# A nanobody against the loop face of plastocyanin

The surface this nanobody covered on plastocyanin, an electron carrier from the fern Dryopteris crassirhizoma, was made almost entirely of loops. An acid-rich stretch ran beside a less polar patch built around a proline.

Target sequence: AKVEVGDEVGNFKFYPDSITVSAGEAVEFTLVGETGHNIVFDIPAGAPGTVASELKAASMDENDLLSEDEPSFKAKVSTPGTYTFYCTPHKSANMKGTLTVK

Starting nanobody: QVQLVETGGGLVQAGGSLRLSCATSGFNIRFYMLGWYRQAPGKERELVASIFSGDYINYADSVKGRFTISRDNAKNTISLEMNSLKPDDTAVYYCNIRGGIRGRRDNWGQGTQVTVSS

Here is the predicted structure of the unmutated complex.
């Protein structure tokens, strides 16, 4: 699966912002435009430690951003469920998405 | 060849002001969270302020309301305006890239000394 992160006009959005994949299928996030973004998964309250670790591994560091030097990030989540993700500096502007793992 | 060079430090009396500047080269600062750090003798280096944009800025509690971080993308610089300085602000000040760049987080320059006398 492929997701564009941002756009050429500067909107703070993921394209698409709702994705469904099979367990362990890669999602490739690719930066578009002149604004840095990242991808960080929310860890649901009460998530098992293995799921929390999986979501952390599927996330960028909150201080890292995609850039012209490193414009892509691949995420994999194997545990079935519905998970949310966001861009750290644009979370307050609702730059969020949903990953459903079947 | 990422470089970050700090200038603007000096000796100032308590209550005074200084403006620090960080010149960057070798990368496009638009894509990175940048920060000012400081290290006082016998203490660990600490984040003082960070900036990604005019809408995404963070300050340490000890400097809120007194320090202002800013960036100038055209000049590839970030700045730290320091007001109401206290002796406890005495430290070597550094700028750096918060999340690192190209797998490295150790792009520290020489820093610039700020000394606040009572």

All structures and binding outcomes here were computed, and none was tested experimentally. Numbering runs sequentially along each chain rather than following an antibody scheme. Each variant was made from, and compared with, the best design so far, called the parent.

## CDR1 and its neighbouring loops

Met33Leu altered a CDR1 residue that lay against the target's Asn63, Leu65 and Pro89. Predicted binding was weaker, and the variant could not be placed reliably. Branched leucine may have fitted this spot less well than flexible methionine.

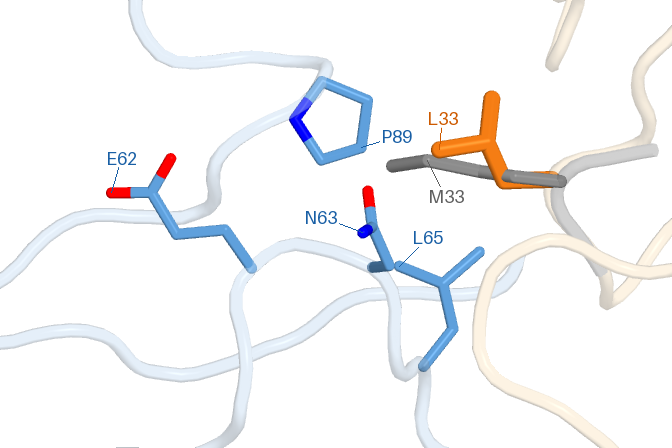
Met33Leu near the target's Asn63, Leu65 and Pro89, with the old side chain gray, the new one orange and target residues blue. Each close-up shows one of several predicted models, with close polar atoms joined by dashes; the discussion ignores those that don't recur across predictions.

Phe31Arg replaced a ring that spanned the target's Leu31, Glu34, Thr35, Ser67 and Glu68. It was predicted to destabilize the complex greatly, and no dependable pose emerged. Despite the nearby acids, a positive charge apparently could not make up for the ring.

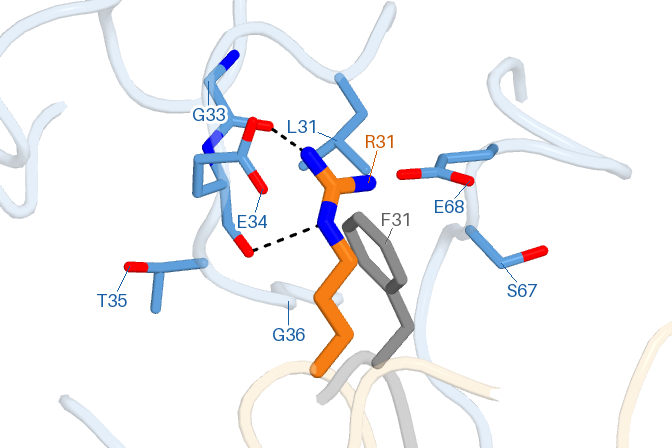
Phe31Arg among the target's Leu31, Glu34, Thr35, Ser67 and Glu68.

Ser53Asp/Gly100Tyr changed a CDR2 serine with no lasting contact and a CDR3 glycine that grazed the target's Asp64. The pair was expected to help and became the parent. Asp53 hydrogen-bonded to the target's His90, while Tyr100 rested against Asp64 and made a backbone hydrogen bond to it. Either substitution could have supplied the gain.

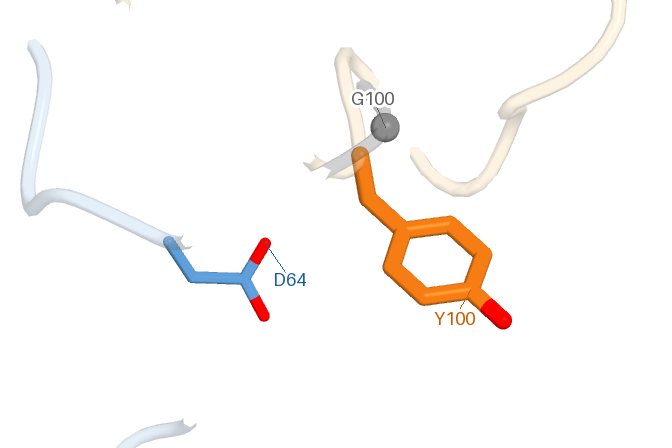
Gly100Tyr beside the target's Asp64.

Phe31Met returned to the ring lying across the target's Leu31 and the loops beside it. Predicted binding was much weaker. Methionine kept most of the contacts but missed Glu68, and the binder's Arg30 lost a hydrogen bond to the backbone of the target's Glu34, though binder residues 52 and 102 gained some packing. The site probably needed a broad, flat group as well as hydrophobicity.

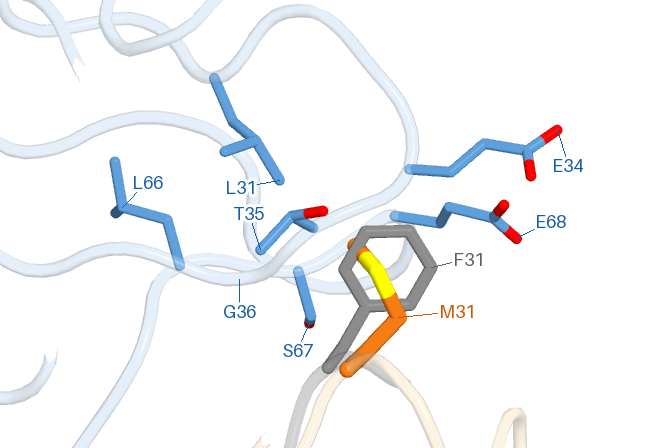
Phe31Met with the target's Leu31, Glu34, Thr35, Ser67 and Glu68.

Asn28Leu/Phe31Val changed the same ring along with a CDR1 asparagine that brushed the target's Glu68. This was expected to hurt badly, and the binding pose was uncertain. Losing the ring could have been enough, given the other substitutions there, but Leu28 was never tested alone.

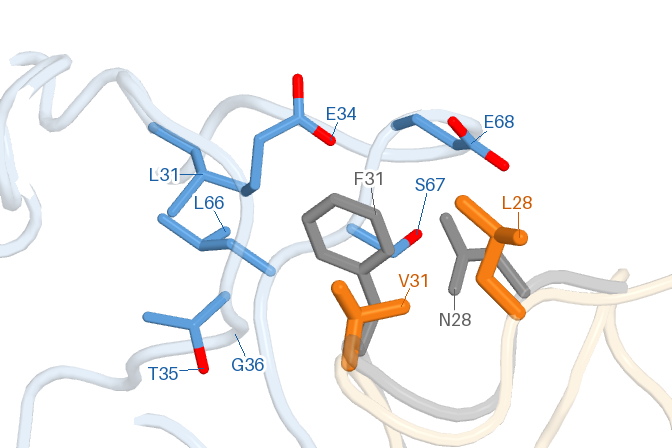
Asn28Leu/Phe31Val laid onto the parent's pose, near the target's Leu31, Thr35 and Glu68.

## The Gly36 backbone and the acidic loop

Phe52Tyr added a hydroxyl to a CDR2 ring seated against the target's Gly36, Leu65 and Pro89. It was predicted to stabilize the complex and was carried forward. Tyrosine kept those contacts, reached Thr35 and hydrogen-bonded to the Gly36 backbone, while the binder's Met33 picked up the target's Thr88. The hydroxyl likely gained a polar partner without disturbing the ring's fit.

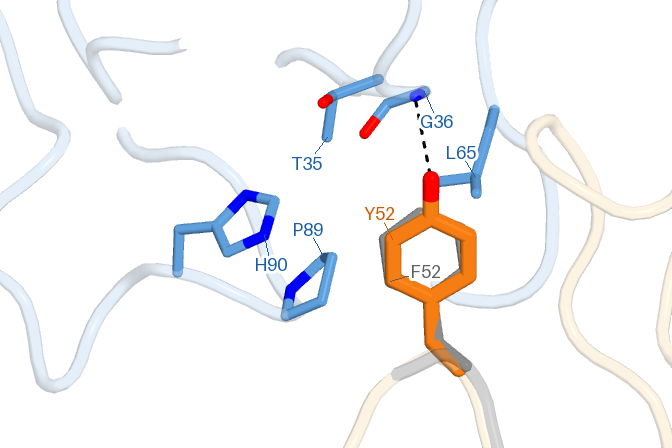
Phe52Tyr beside the target's Thr35, Gly36, Leu65 and Pro89.

Arg102Asn removed a CDR3 arginine that formed a salt bridge with the target's Asp69 and a backbone hydrogen bond with Glu70. Predicted binding became far weaker. Short, neutral asparagine only skimmed both acids, and the missing positive charge was a likely cause.

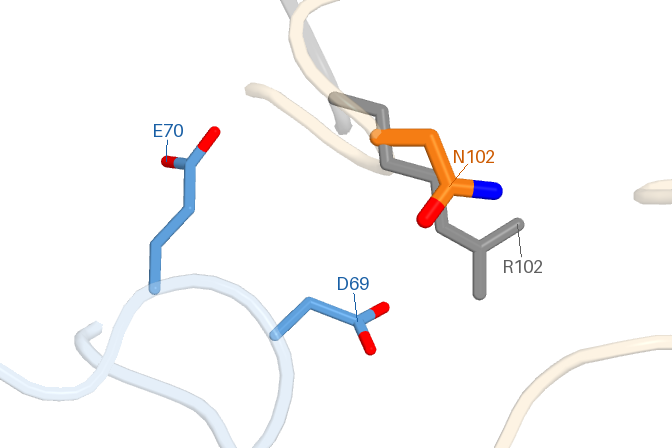
Arg102Asn near the target's Asp69 and Glu70.

Gly103His put a side chain on the next CDR3 position, which had been in faint contact with the target's Glu70. The substitution was expected to hurt. Histidine found no steady partner. The binder's Tyr32 lost its hydrogen bond and packing with the target's Ser67, and Met33 lost Thr88, although Phe31 gained Gly36. Glycine may have allowed a loop shape that larger residues disturbed.

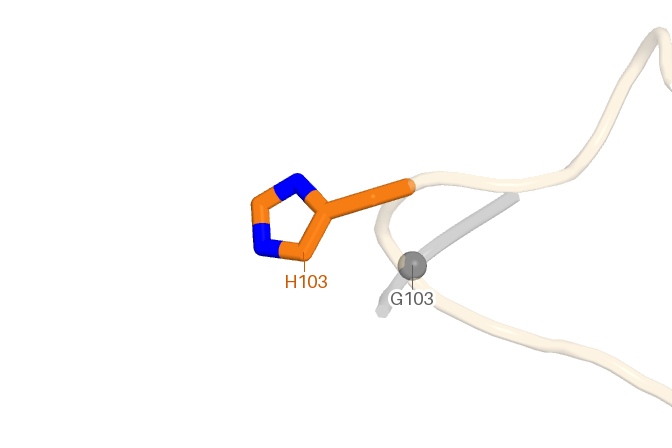
Gly103His, with no target residue close enough to be drawn.

Tyr52Trp enlarged the ring that was bonded to the target's Gly36 backbone and nestled among Thr35, Leu65 and Pro89. The complex was predicted to be much less stable, with no trustworthy pose. A site that took phenylalanine and tyrosine was probably too tight for an indole.

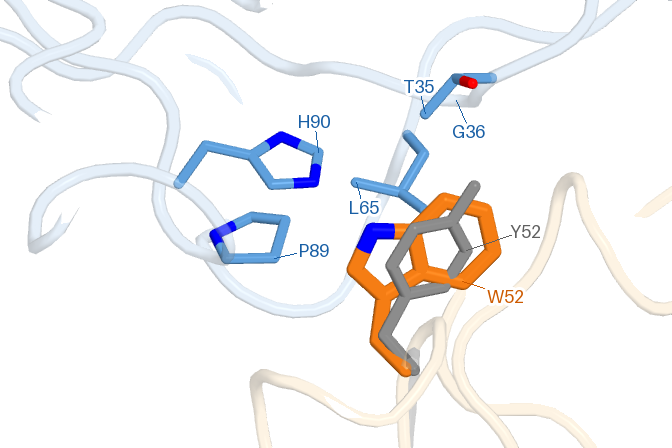
Tyr52Trp laid onto the parent's pose, among the target's Thr35, Gly36, Leu65 and Pro89.

Asp53Tyr/Gly103Asp replaced the hydrogen-bond partner of the target's His90 and the glycine near Glu70. Predicted binding was much weaker. Neither new residue held a contact, the binder's Tyr32 again left the target's Ser67, and Arg102 lost its salt bridge to Asp69. The missing His90 bond, a disturbed loop and an added acid near an acidic surface could each have contributed.

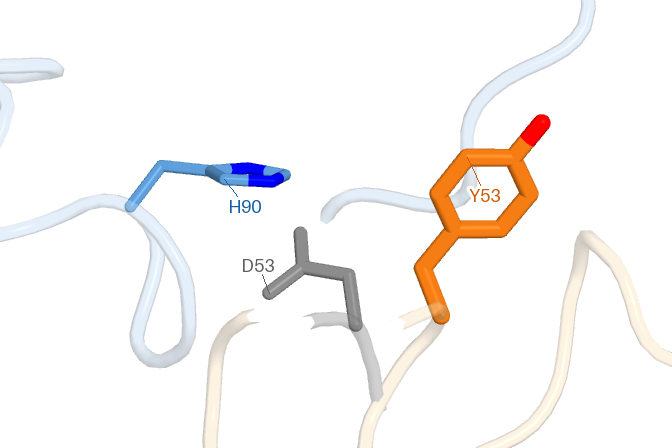
Asp53Tyr near the target's His90.

## Around Asn63 and the Pro89 loop

Arg98Leu changed a CDR3 residue that both lay against and hydrogen-bonded to the target's Asn63. Predicted binding was stronger, and this variant became the parent. Leucine kept the packing without the hydrogen bond. The contacts alone did not explain the gain, though leucine may have been cheaper to bury than a charged group.

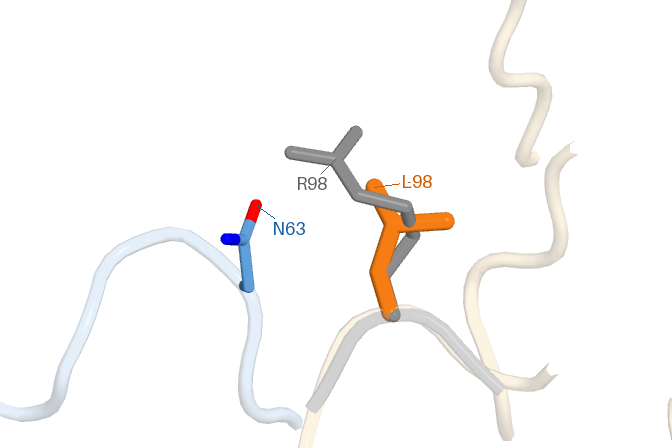
Arg98Leu against the target's Asn63.

Asp55Trp/Tyr100Asn replaced a CDR2 aspartate that just reached the target's Pro89 and Ser92, and the tyrosine with a backbone hydrogen bond to Asp64. Together they were predicted to stabilize the complex, and both were kept. Trp55 spread over the target's Phe12, His90, Ser92 and Ala93, Asn100 preserved the backbone bond, and the binder's Arg105 regained a salt bridge to the target's Asp61 seen in the starting design. The indole's broad coverage was a plausible cause, but the pairing left that unproven.

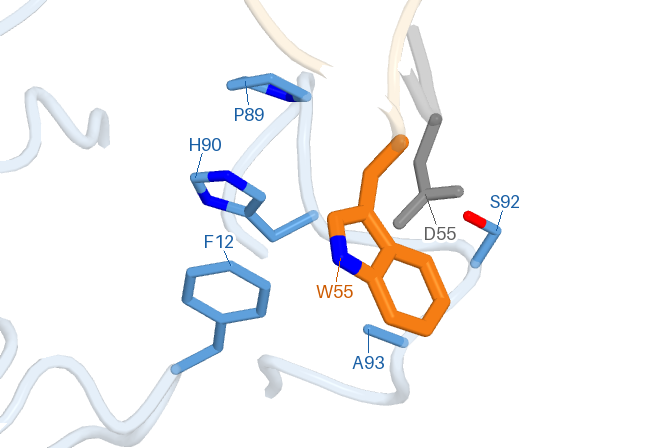
Asp55Trp with the target's Phe12, His90, Ser92 and Ala93.

Tyr32Met/Arg105Tyr altered a CDR1 tyrosine, by then only lightly touching the target's Leu65, Ser67 and Asp69, and the arginine paired with Asp61. The combination was expected to hurt greatly. Met32 merely brushed Leu65, and Tyr105 had no stable partner. The binder's Trp55 also lost the target's Ser92, while Phe31 gained Gly36. The broken salt bridge may have mattered, but its effect could not be separated from that of losing Tyr32.

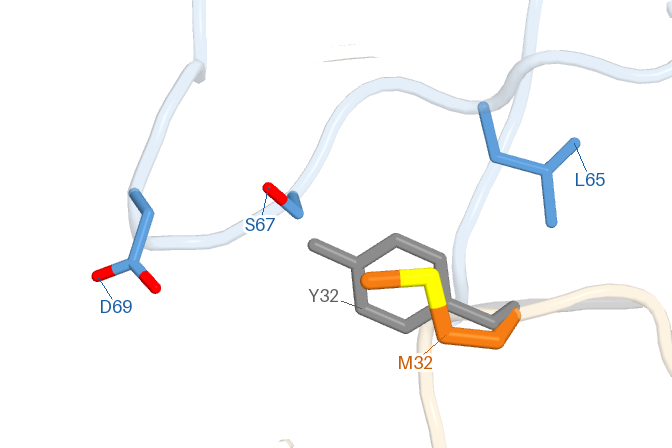
Tyr32Met near the target's Leu65, Ser67 and Asp69.

Tyr56Asp removed a CDR2 ring resting on the target's Thr88 and Pro89. Predicted binding was essentially unchanged, so the parent stayed. Aspartate kept the Pro89 contact, and the binder's Arg30 gained a salt bridge to the target's Glu34. Either the ring contributed little or that bridge offset its loss.

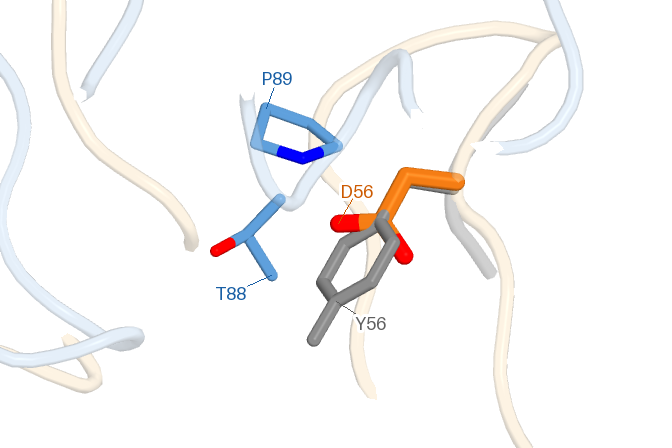
Tyr56Asp beside the target's Thr88 and Pro89.

Arg102Lys exchanged the salt-bridge partner of the target's Asp69 for another base. The predicted stability was about the same, and arginine was retained. Lysine made only glancing contact with Asp69 and Glu70, as asparagine had, yet fared much better. This suggested that positive charge near these acids mattered more than one particular bridge.

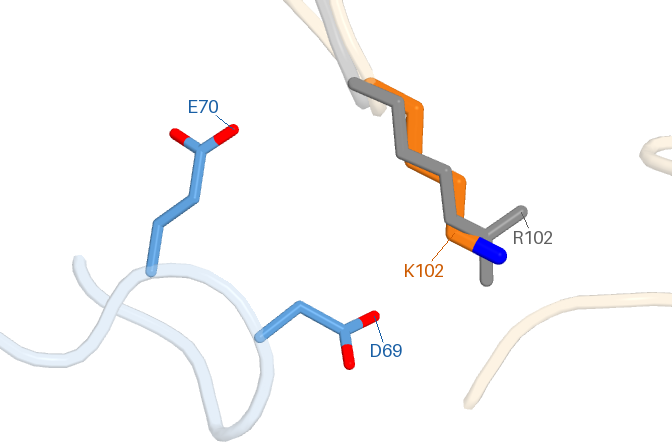
Arg102Lys near the target's Asp69 and Glu70.

Trp55Val/Tyr56Val shrank both the indole covering the target's Phe12, His90, Ser92 and Ala93 and the ring on Thr88 and Pro89. This was predicted to destabilize the complex severely, and the pose was left unresolved. Since position 56 had tolerated aspartate, losing tryptophan was the likelier cause, although neither valine was tested alone.

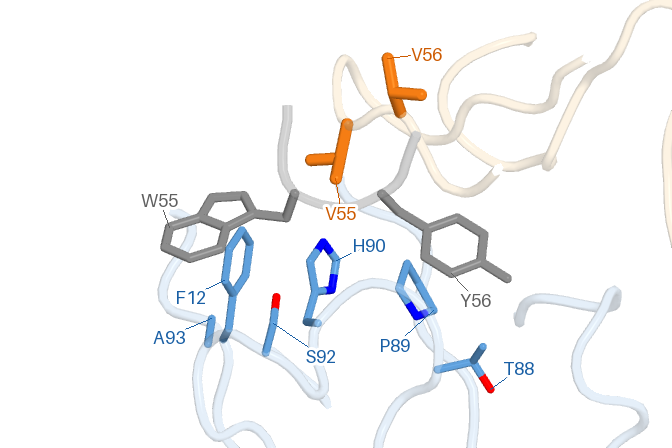
Trp55Val/Tyr56Val laid onto the parent's pose, near the target's Phe12, Pro89, His90 and Ala93.

## The whole interface

The best design carried Phe52Tyr/Ser53Asp/Asp55Trp/Arg98Leu/Gly100Asn. Its interface was modelled with confidence, and its predicted binding was far stronger than that of the starting nanobody.

Final nanobody: QVQLVETGGGLVQAGGSLRLSCATSGFNIRFYMLGWYRQAPGKERELVASIYDGWYINYADSVKGRFTISRDNAKNTISLEMNSLKPDDTAVYYCNILGNIRGRRDNWGQGTQVTVSS

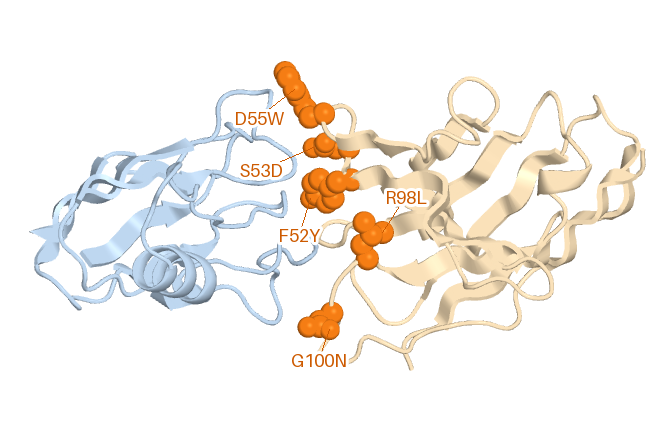
The final complex, with the target pale blue, the binder pale orange and the side chains that differ from the start as orange spheres.

The predictions favored aromatic rings matched to their sites: the binder's Phe31 across the target's Leu31 and adjoining loops, Tyr52 bonded to the Gly36 backbone, and probably Trp55 over Phe12 and His90. Between them, flexible Met33 suited the target's Leu65 and Pro89, and nonpolar Leu98 suited Asn63.

Along the target's acidic stretch, they favored a positive charge at binder position 102, near Asp69, and glycine at 103. The binder's Arg105 facing Asp61, Asp53 facing His90 and the backbone bond from position 100 to Asp64 also looked worth keeping, though the evidence came only from paired substitutions. Position 56 appeared more forgiving. The changes to avoid, by these predictions, were removing the ring at 31, branching at 33, oversizing 52, neutralizing 102, adding a side chain at 103 and shrinking 55 and 56 together.